# A nanobody against a DUF5678 domain protein from Thermoprotei

The target is a DUF5678 domain-containing protein from the archaeal class Thermoprotei, and the sequence used may be just one domain of it. The site is an exposed beta strand with a helix on either side.

Target sequence: MNKKIVAIKNVDEKLYRKFKALAALKGLSLGEAFNQALSLWINMSERVKVIEYLAVEEEAEANRRVYRELEDSLLKNYKDKYIAIAKGKFLGVFESRDEALDAVKRLKPRHAIITKVEPKKPRVIELGMSLFEVVR

Starting nanobody (VHH): QVQLQESGGGLVQPGGSLRLSCAASGFTSSIAQERWYRQAPGEEREFVAFITIDTGLINYADSVKGRFTISRDNGKNTLYLQMNSLKPEDTAVYFCVAITKTARESWGQGTQVTVSS

The two are predicted to dock like this:
Amino acid sequence: MNKKIVAIKNVDEKLYRKFKALAALKGLSLGEAFNQALSLWINMSERVKVIEYLAVEEEAEANRRVYRELEDSLLKNYKDKYIAIAKGKFLGVFESRDEALDAVKRLKPRHAIITKVEPKKPRVIELGMSLFEVVR
Amino acid sequence: QVQLQESGGGLVQPGGSLRLSCAASGFTSSIAQERWYRQAPGEEREFVAFITIDTGLINYADSVKGRFTISRDNGKNTLYLQMNSLKPEDTAVYFCVAITKTARESWGQGTQVTVSS
């Protein structure tokens, strides 16, 4: 196992004092305690990513269900307008993609559908940690 | 079904103000967005303003920006249009419209606004 010397800036002084005290109580060197903290943090971060991914997919499926339910009515009444769906809710009808995007951003959703109403399949556009589906 | 009733129209001098109300009844929890339109005699219906219910996004037609203010009292299910600095060209029948969560429209009967001498 390769060991390294590292220097870390901006460590919170109160937190570091507690860390040293707990390491001493457990009979661990600072290096041993630090390796245990790194392992725990990495394992928890990996589980959080899976939970976030599942939350995004659940939200996306709710939005797709709403879109499927409304598609015929939208094509009949609002051809060539824009719509937005987020958090399982139809948000309204808009004159531009930017207006629809503004409505979606106010909810800060994990996923949204923003589309021009026309008889085409949706396309997914990824924006950071959020997914926006665009129907062409 | 959603039913809409406008009120607050009338005759006003140029530069004056009016506040229109639109009371919604029926299945009001189904409303996703509300809009104001207006129609002058012999003209097509013109968009004035909208508000989205769940997100509170507001937008205006260019011809009314800075003079008109849309708002909503969610507890009363009532939409408002505050119209200031009124001009003769604002003379029209004003309609409120509710767009439901199923993308269907309900229209009010309209209220007359007349801006004259």

Every structure and binding effect here is a computed prediction, not a measurement. Numbering runs sequentially along each chain, without an antibody scheme. Edits are always to the binder, and each round is compared with the incumbent, the best design so far.

## The CDRs around the central strand

Round 1 is R35->F + D54->V + L57->S + I99->K. In CDR1, R35 hydrogen-bonds to the backbone of target V93. In CDR2, D54 grazes target K89, L91 and L107, while L57 packs on target F94, D102, A103 and R106. In CDR3, I99 rests on target Y78 and V93. If these edits are introduced, the predicted verdict is impaired binding. No reliable pose emerges. Losing a hydrogen bond, shrinking a packing residue and putting charge on a hydrophobic patch could each contribute.

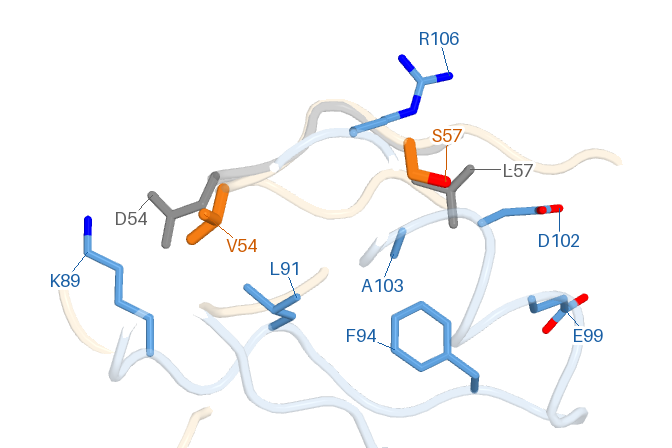
L57->S and D54->V near target K89, L91, F94 and R106, with old side chains gray, new ones orange and target residues blue. Each close-up shows one of several predicted models, with close polar atoms joined by dashes; only those that persist from model to model count as bonds in the text.

Round 2 is A103->H in CDR3, where the alanine sits against target L74 and F90. The variant's predicted binding falls far below the incumbent's, and its placement is uncertain. With the loop as it stands, an imidazole probably cannot fit where a methyl group does.

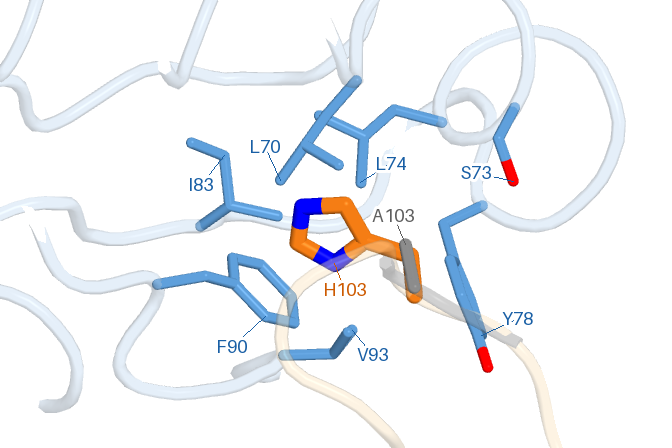
A103->H laid onto the earlier pose, near target L74, Y78 and F90.

Round 3 is F50->L in CDR2, whose ring packs on target F94 and E99. This is thought to leave the binder about as able to bind. Leucine only brushes target E99. Binder N59 now packs on that glutamate, and binder L57 loses target D102. The phenyl ring seems dispensable, but F50 stays.

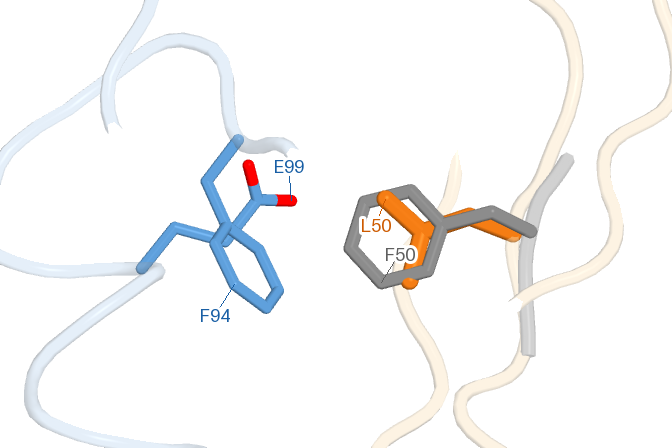
F50->L beside target F94 and E99.

## CDR3 and the first helix

Round 4 is K101->G, replacing a lysine that makes only glancing contact with target L70 and F90. Here, predicted binding improves. Glycine has the same faint contacts, so they do not explain the gain. It may relieve crowding or let the loop bend more comfortably. G101 joins the incumbent.

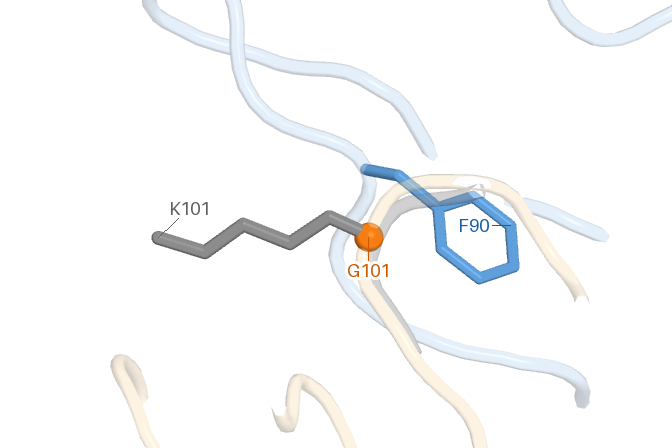
K101->G near target F90.

Round 5 is I99->L. In the incumbent, this isoleucine packs on target Y78, F90 and V93. For binding, the edit is predicted to be about neutral. Leucine keeps all three partners, and binder N59 adds packing on target E99. The patch apparently accepts either shape of an equally large hydrocarbon. I99 is retained.

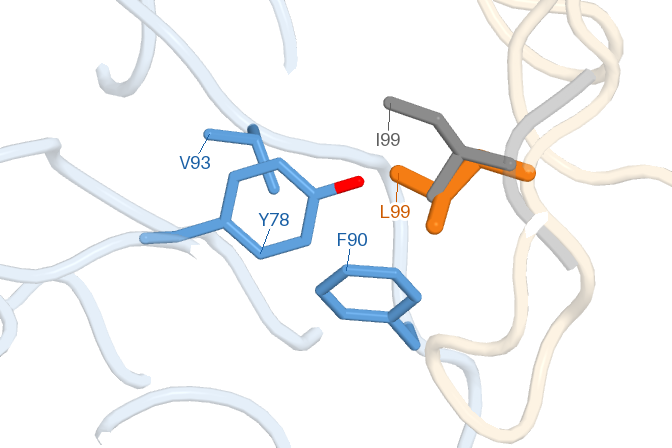
I99->L among target Y78, F90 and V93.

## The second helix and the hydrophobic patch

Round 6 is G56->R in CDR2, where the glycine backbone hydrogen-bonds to target R106. The model suggests this leaves affinity lower than before, and it gives no dependable pose. Arginine would bring positive charge near another arginine, and the turn may need backbone angles that suit glycine.

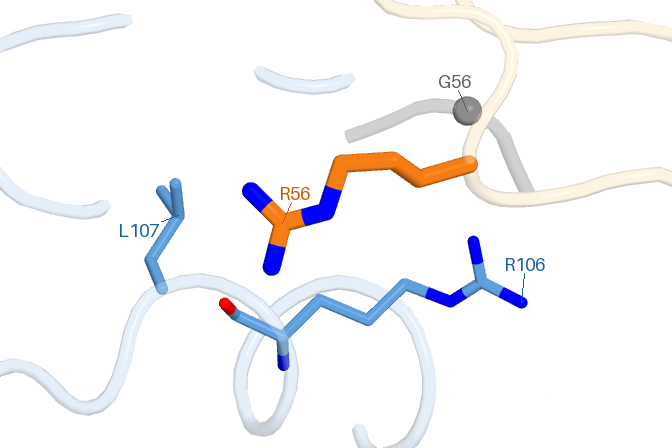
G56->R laid onto the earlier pose, beside target R106 and L107.

Round 7 is L57->M. The leucine currently lies on target D102, A103 and R106 in the second helix. With methionine introduced, the computed verdict is essentially no change. It reaches target E99 and keeps D102 but gives up A103 and R106, which looks like an even trade. L57 stays.

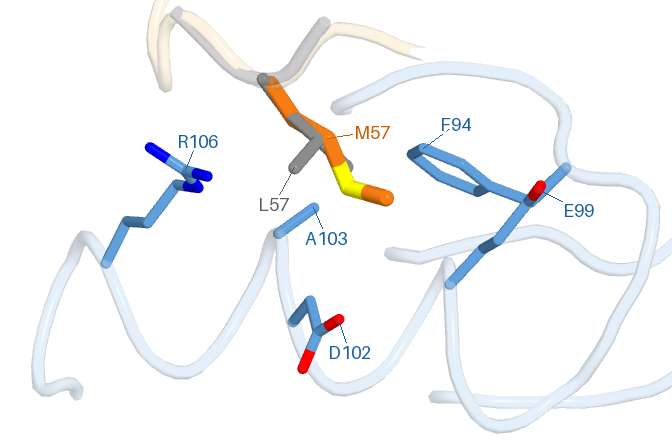
L57->M near target E99, D102, A103 and R106.

Round 8 is I99->T, again at the residue covering target Y78, F90 and V93. In predicted binding, this variant badly underperforms the incumbent, with no convincing pose. Threonine keeps the beta branch but is smaller and polar. Since leucine is tolerated, hydrophobic bulk probably matters more than branching.

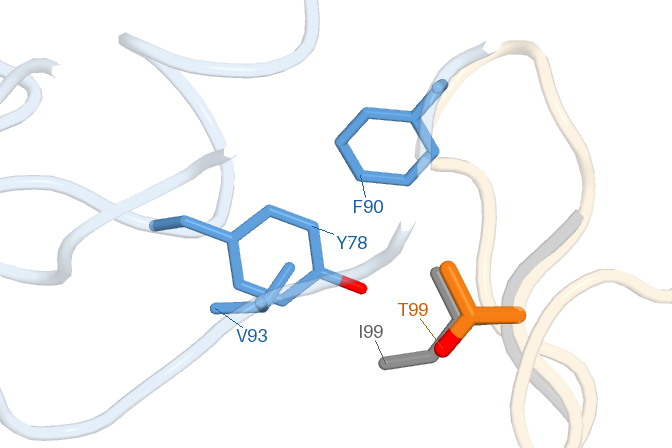
I99->T laid onto the earlier pose, among target Y78, F90 and V93.

Round 9 is L57->Y, at the leucine on target D102, A103 and R106. This is thought to leave the binder far better able to bind. Tyrosine holds all three and adds target E99, although binder F50 loses its contact with that glutamate. A broad ring with a polar tip plausibly suits this charged helix face, covering what leucine and methionine each cover only partly. Y57 is carried forward.

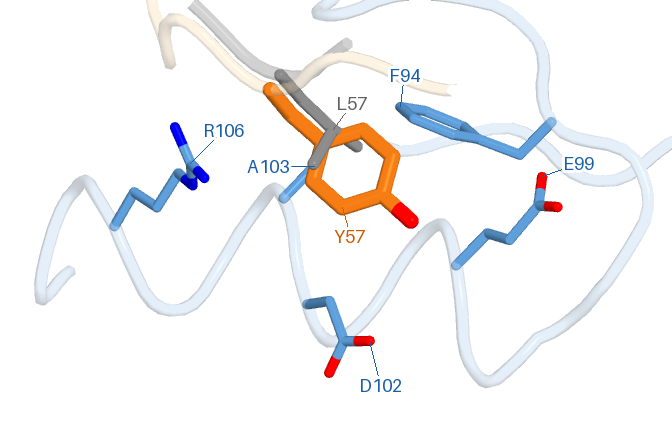
L57->Y against target E99, D102, A103 and R106.

## CDR2 and CDR3 across both helices

Round 10 is F50->Y + D54->E + T55->S + A103->H. Binder F50 packs on target F94, and D54 now forms a salt bridge with target K89. T55 packs on target L91, A103, R106 and L107, with a backbone hydrogen bond to R106. Binder A103 touches target L74 and F90. On this combination, modelled binding improves, and all four edits enter the incumbent.

Y50 keeps target F94 and hydrogen-bonds to target E99, which Y57 no longer packs on. The longer E54 keeps the salt bridge and packs on target K89, L91 and L107. S55 retains the R106 bond and L107 contact, adding a hydrogen bond to the backbone of target A103.

H103 only skims target S73, N77 and Y78, but binder G101 and T102 gain backbone hydrogen bonds to target S73, and T102 packs on target L70. CDR3 seems to have shifted, perhaps helped by G101, which could explain why the histidine from round 2 is now accommodated. No single edit can take the credit.

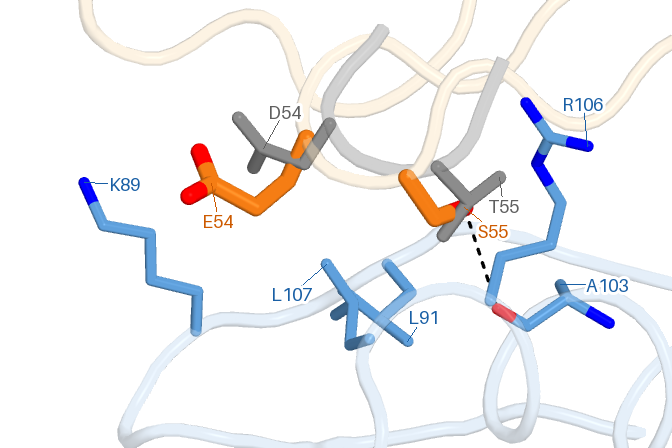
T55->S and D54->E near target K89, L91, A103, R106 and L107.

Round 11 is Y50->F + G56->A + G101->S + R104->T. Y50 packs on target F94 and bonds to E99. The glycines make backbone bonds, G56 to target R106 and G101 to target S73, while R104 grazes target N77. For binding, the set is predicted to be strongly detrimental. The complex cannot be placed reliably. The lost hydroxyl and the two replaced glycines are all suspects.

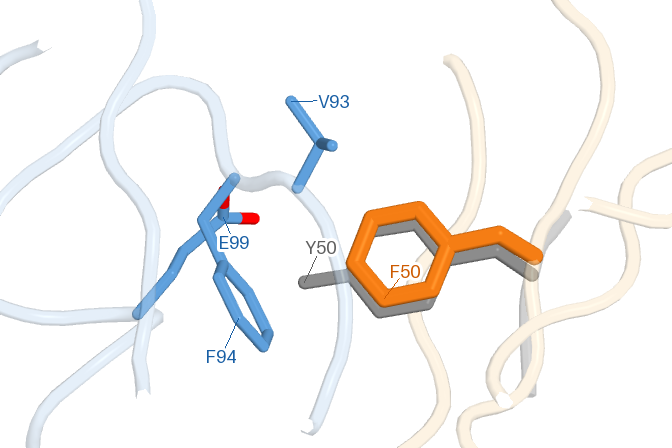
Y50->F beside target V93, F94 and E99.

Round 12 is I53->V, at a CDR2 residue with no consistent target contact. The model suggests affinity stays about where it was. Valine makes no lasting contact either, so the missing methyl probably matters little. I53 remains.

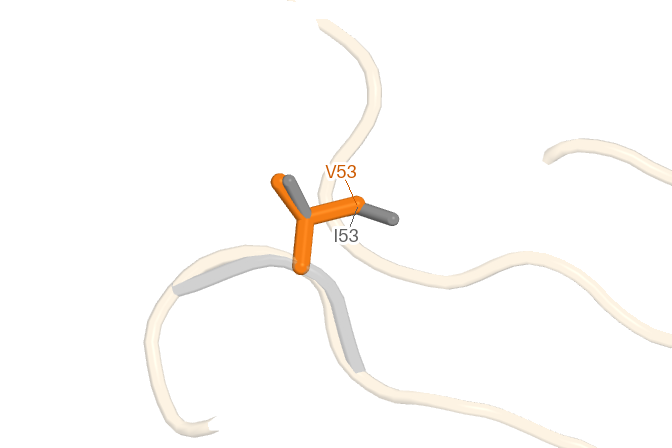
I53->V, with no target residue close enough to draw.

Round 13 is S55->T + Y57->L + T102->R + H103->A. S55 bonds to target A103 and R106 and touches L107, and Y57 packs on target D102, A103 and R106. T102 engages target L70 and S73, while H103 lightly touches target S73, N77 and Y78. If these go in together, the expected verdict is weaker binding.

T55 loses the bond to target A103, L57 keeps the tyrosine's partners, and R102 only grazes the first helix. Binder A103 returns to target L74 and F90 and bonds to S73 through its backbone. Binder R35 gains a salt bridge with target E95, but N59 loses its bond to target E99, and G101 its bond to S73. The losses apparently outweigh the gains, and undoing round 9 may contribute.

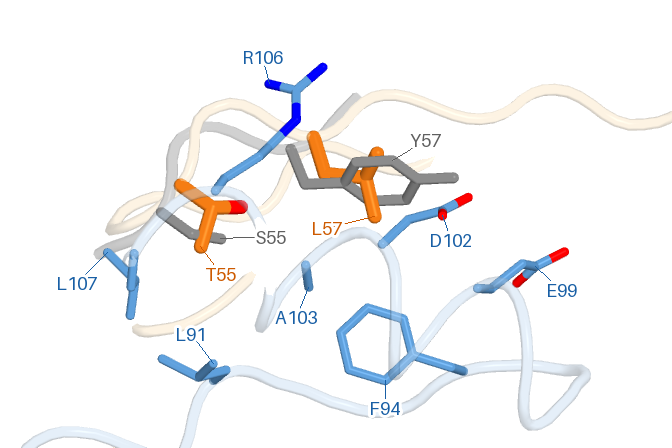
Y57->L and S55->T near target D102, A103, R106 and L107.

## The loop flanks and the strand edge

Round 14 is I58->T, at another CDR2 position without steady target contact. The variant's predicted binding roughly parallels the incumbent's. Threonine also stays off the target, which likely explains why its polarity is tolerated. I58 is kept.

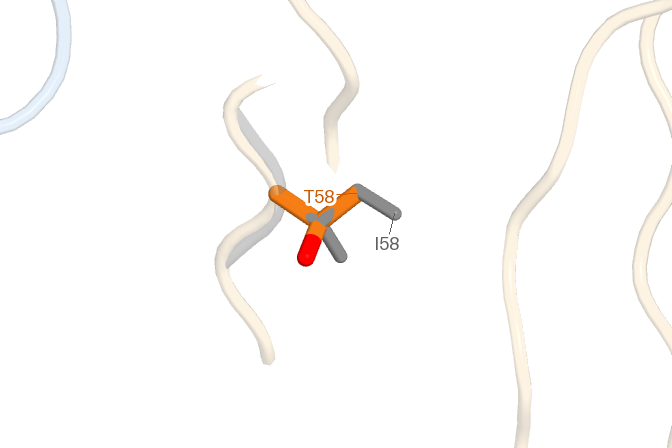
I58->T, with no target residue within drawing range.

Round 15 is G101->T, at the glycine whose backbone bonds to target S73. This is thought to leave the binder much less able to bind. Threonine loses that bond and only brushes target L70 and F90. Binder T102 loses target L70 and S73, and I99 loses target Y78, though H103 now packs on S73. Together with round 4, this suggests that a side chain here keeps CDR3 from seating well.

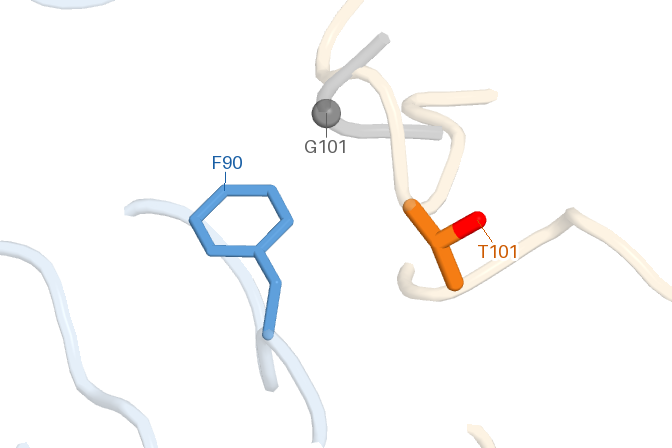
G101->T near target F90, with the old binder laid onto the new pose.

Round 16 is Q33->L + S55->W + I99->W + R104->Q. In CDR1, Q33 packs on target G92 and hydrogen-bonds to the V93 backbone. S55 sits against target A103, R106 and L107, I99 covers target Y78, F90 and V93, and R104 skims target N77. With these edits, predicted binding suffers severely, and no trustworthy pose results. Leucine cannot replace glutamine's hydrogen bond, and either tryptophan may be too large, but the effects cannot be separated.

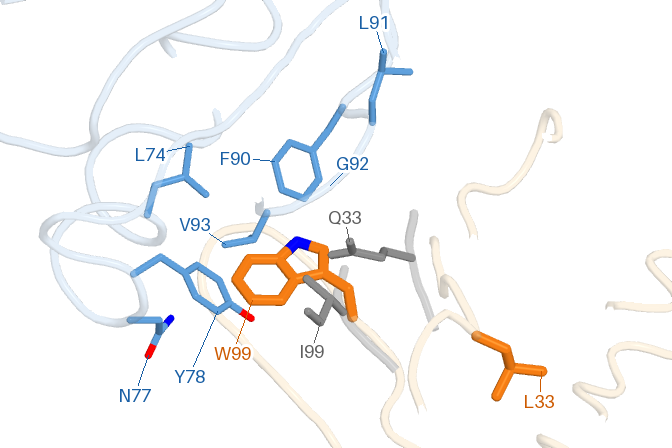
I99->W and Q33->L laid onto the earlier pose, near target Y78, F90, G92 and V93.

## What this target wants from a binder

The best design is the one from round 10, carrying F50->Y + D54->E + T55->S + L57->Y + K101->G + A103->H. Its modelled interface is confident, and it is predicted to bind far better than the start.

Final sequence: QVQLQESGGGLVQPGGSLRLSCAASGFTSSIAQERWYRQAPGEEREFVAYITIESGYINYADSVKGRFTISRDNGKNTLYLQMNSLKPEDTAVYFCVAITGTHRESWGQGTQVTVSS

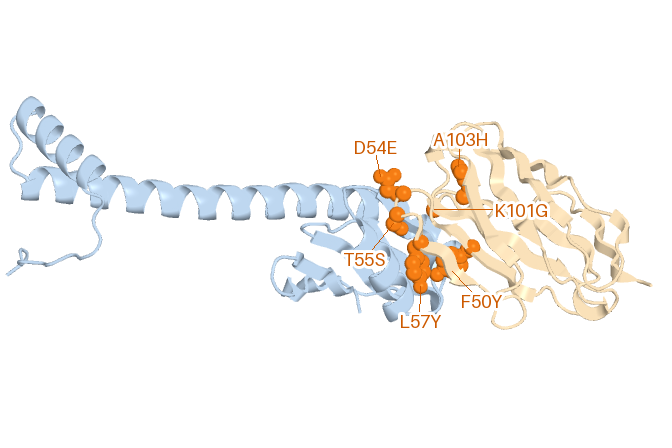
The final complex, with the target pale blue, the binder pale orange and changed side chains as orange spheres.

On the central strand, the predictions favor an aliphatic residue, isoleucine or leucine, at binder position 99 over target Y78, F90 and V93. Binder Q33 and R35 bond to the target V93 backbone, while A32 and T52 cover target F90 and F94, though none of these four is tested alone.

At the second helix, they favor tyrosine at binder position 57 and glycine at 56, with N59 bonding to target E99. Y50, an acidic E54 facing target K89 and a small S55 are supported only as a group with H103. At the first helix, they favor glycine at 101, where the CDR3 backbone meets target S73.

The predictions argue against a small polar residue at binder position 99, arginine at 56, lysine or threonine at 101, and histidine at 103 without supporting changes. The substitutions tried at 53 and 58, away from the target, make little predicted difference.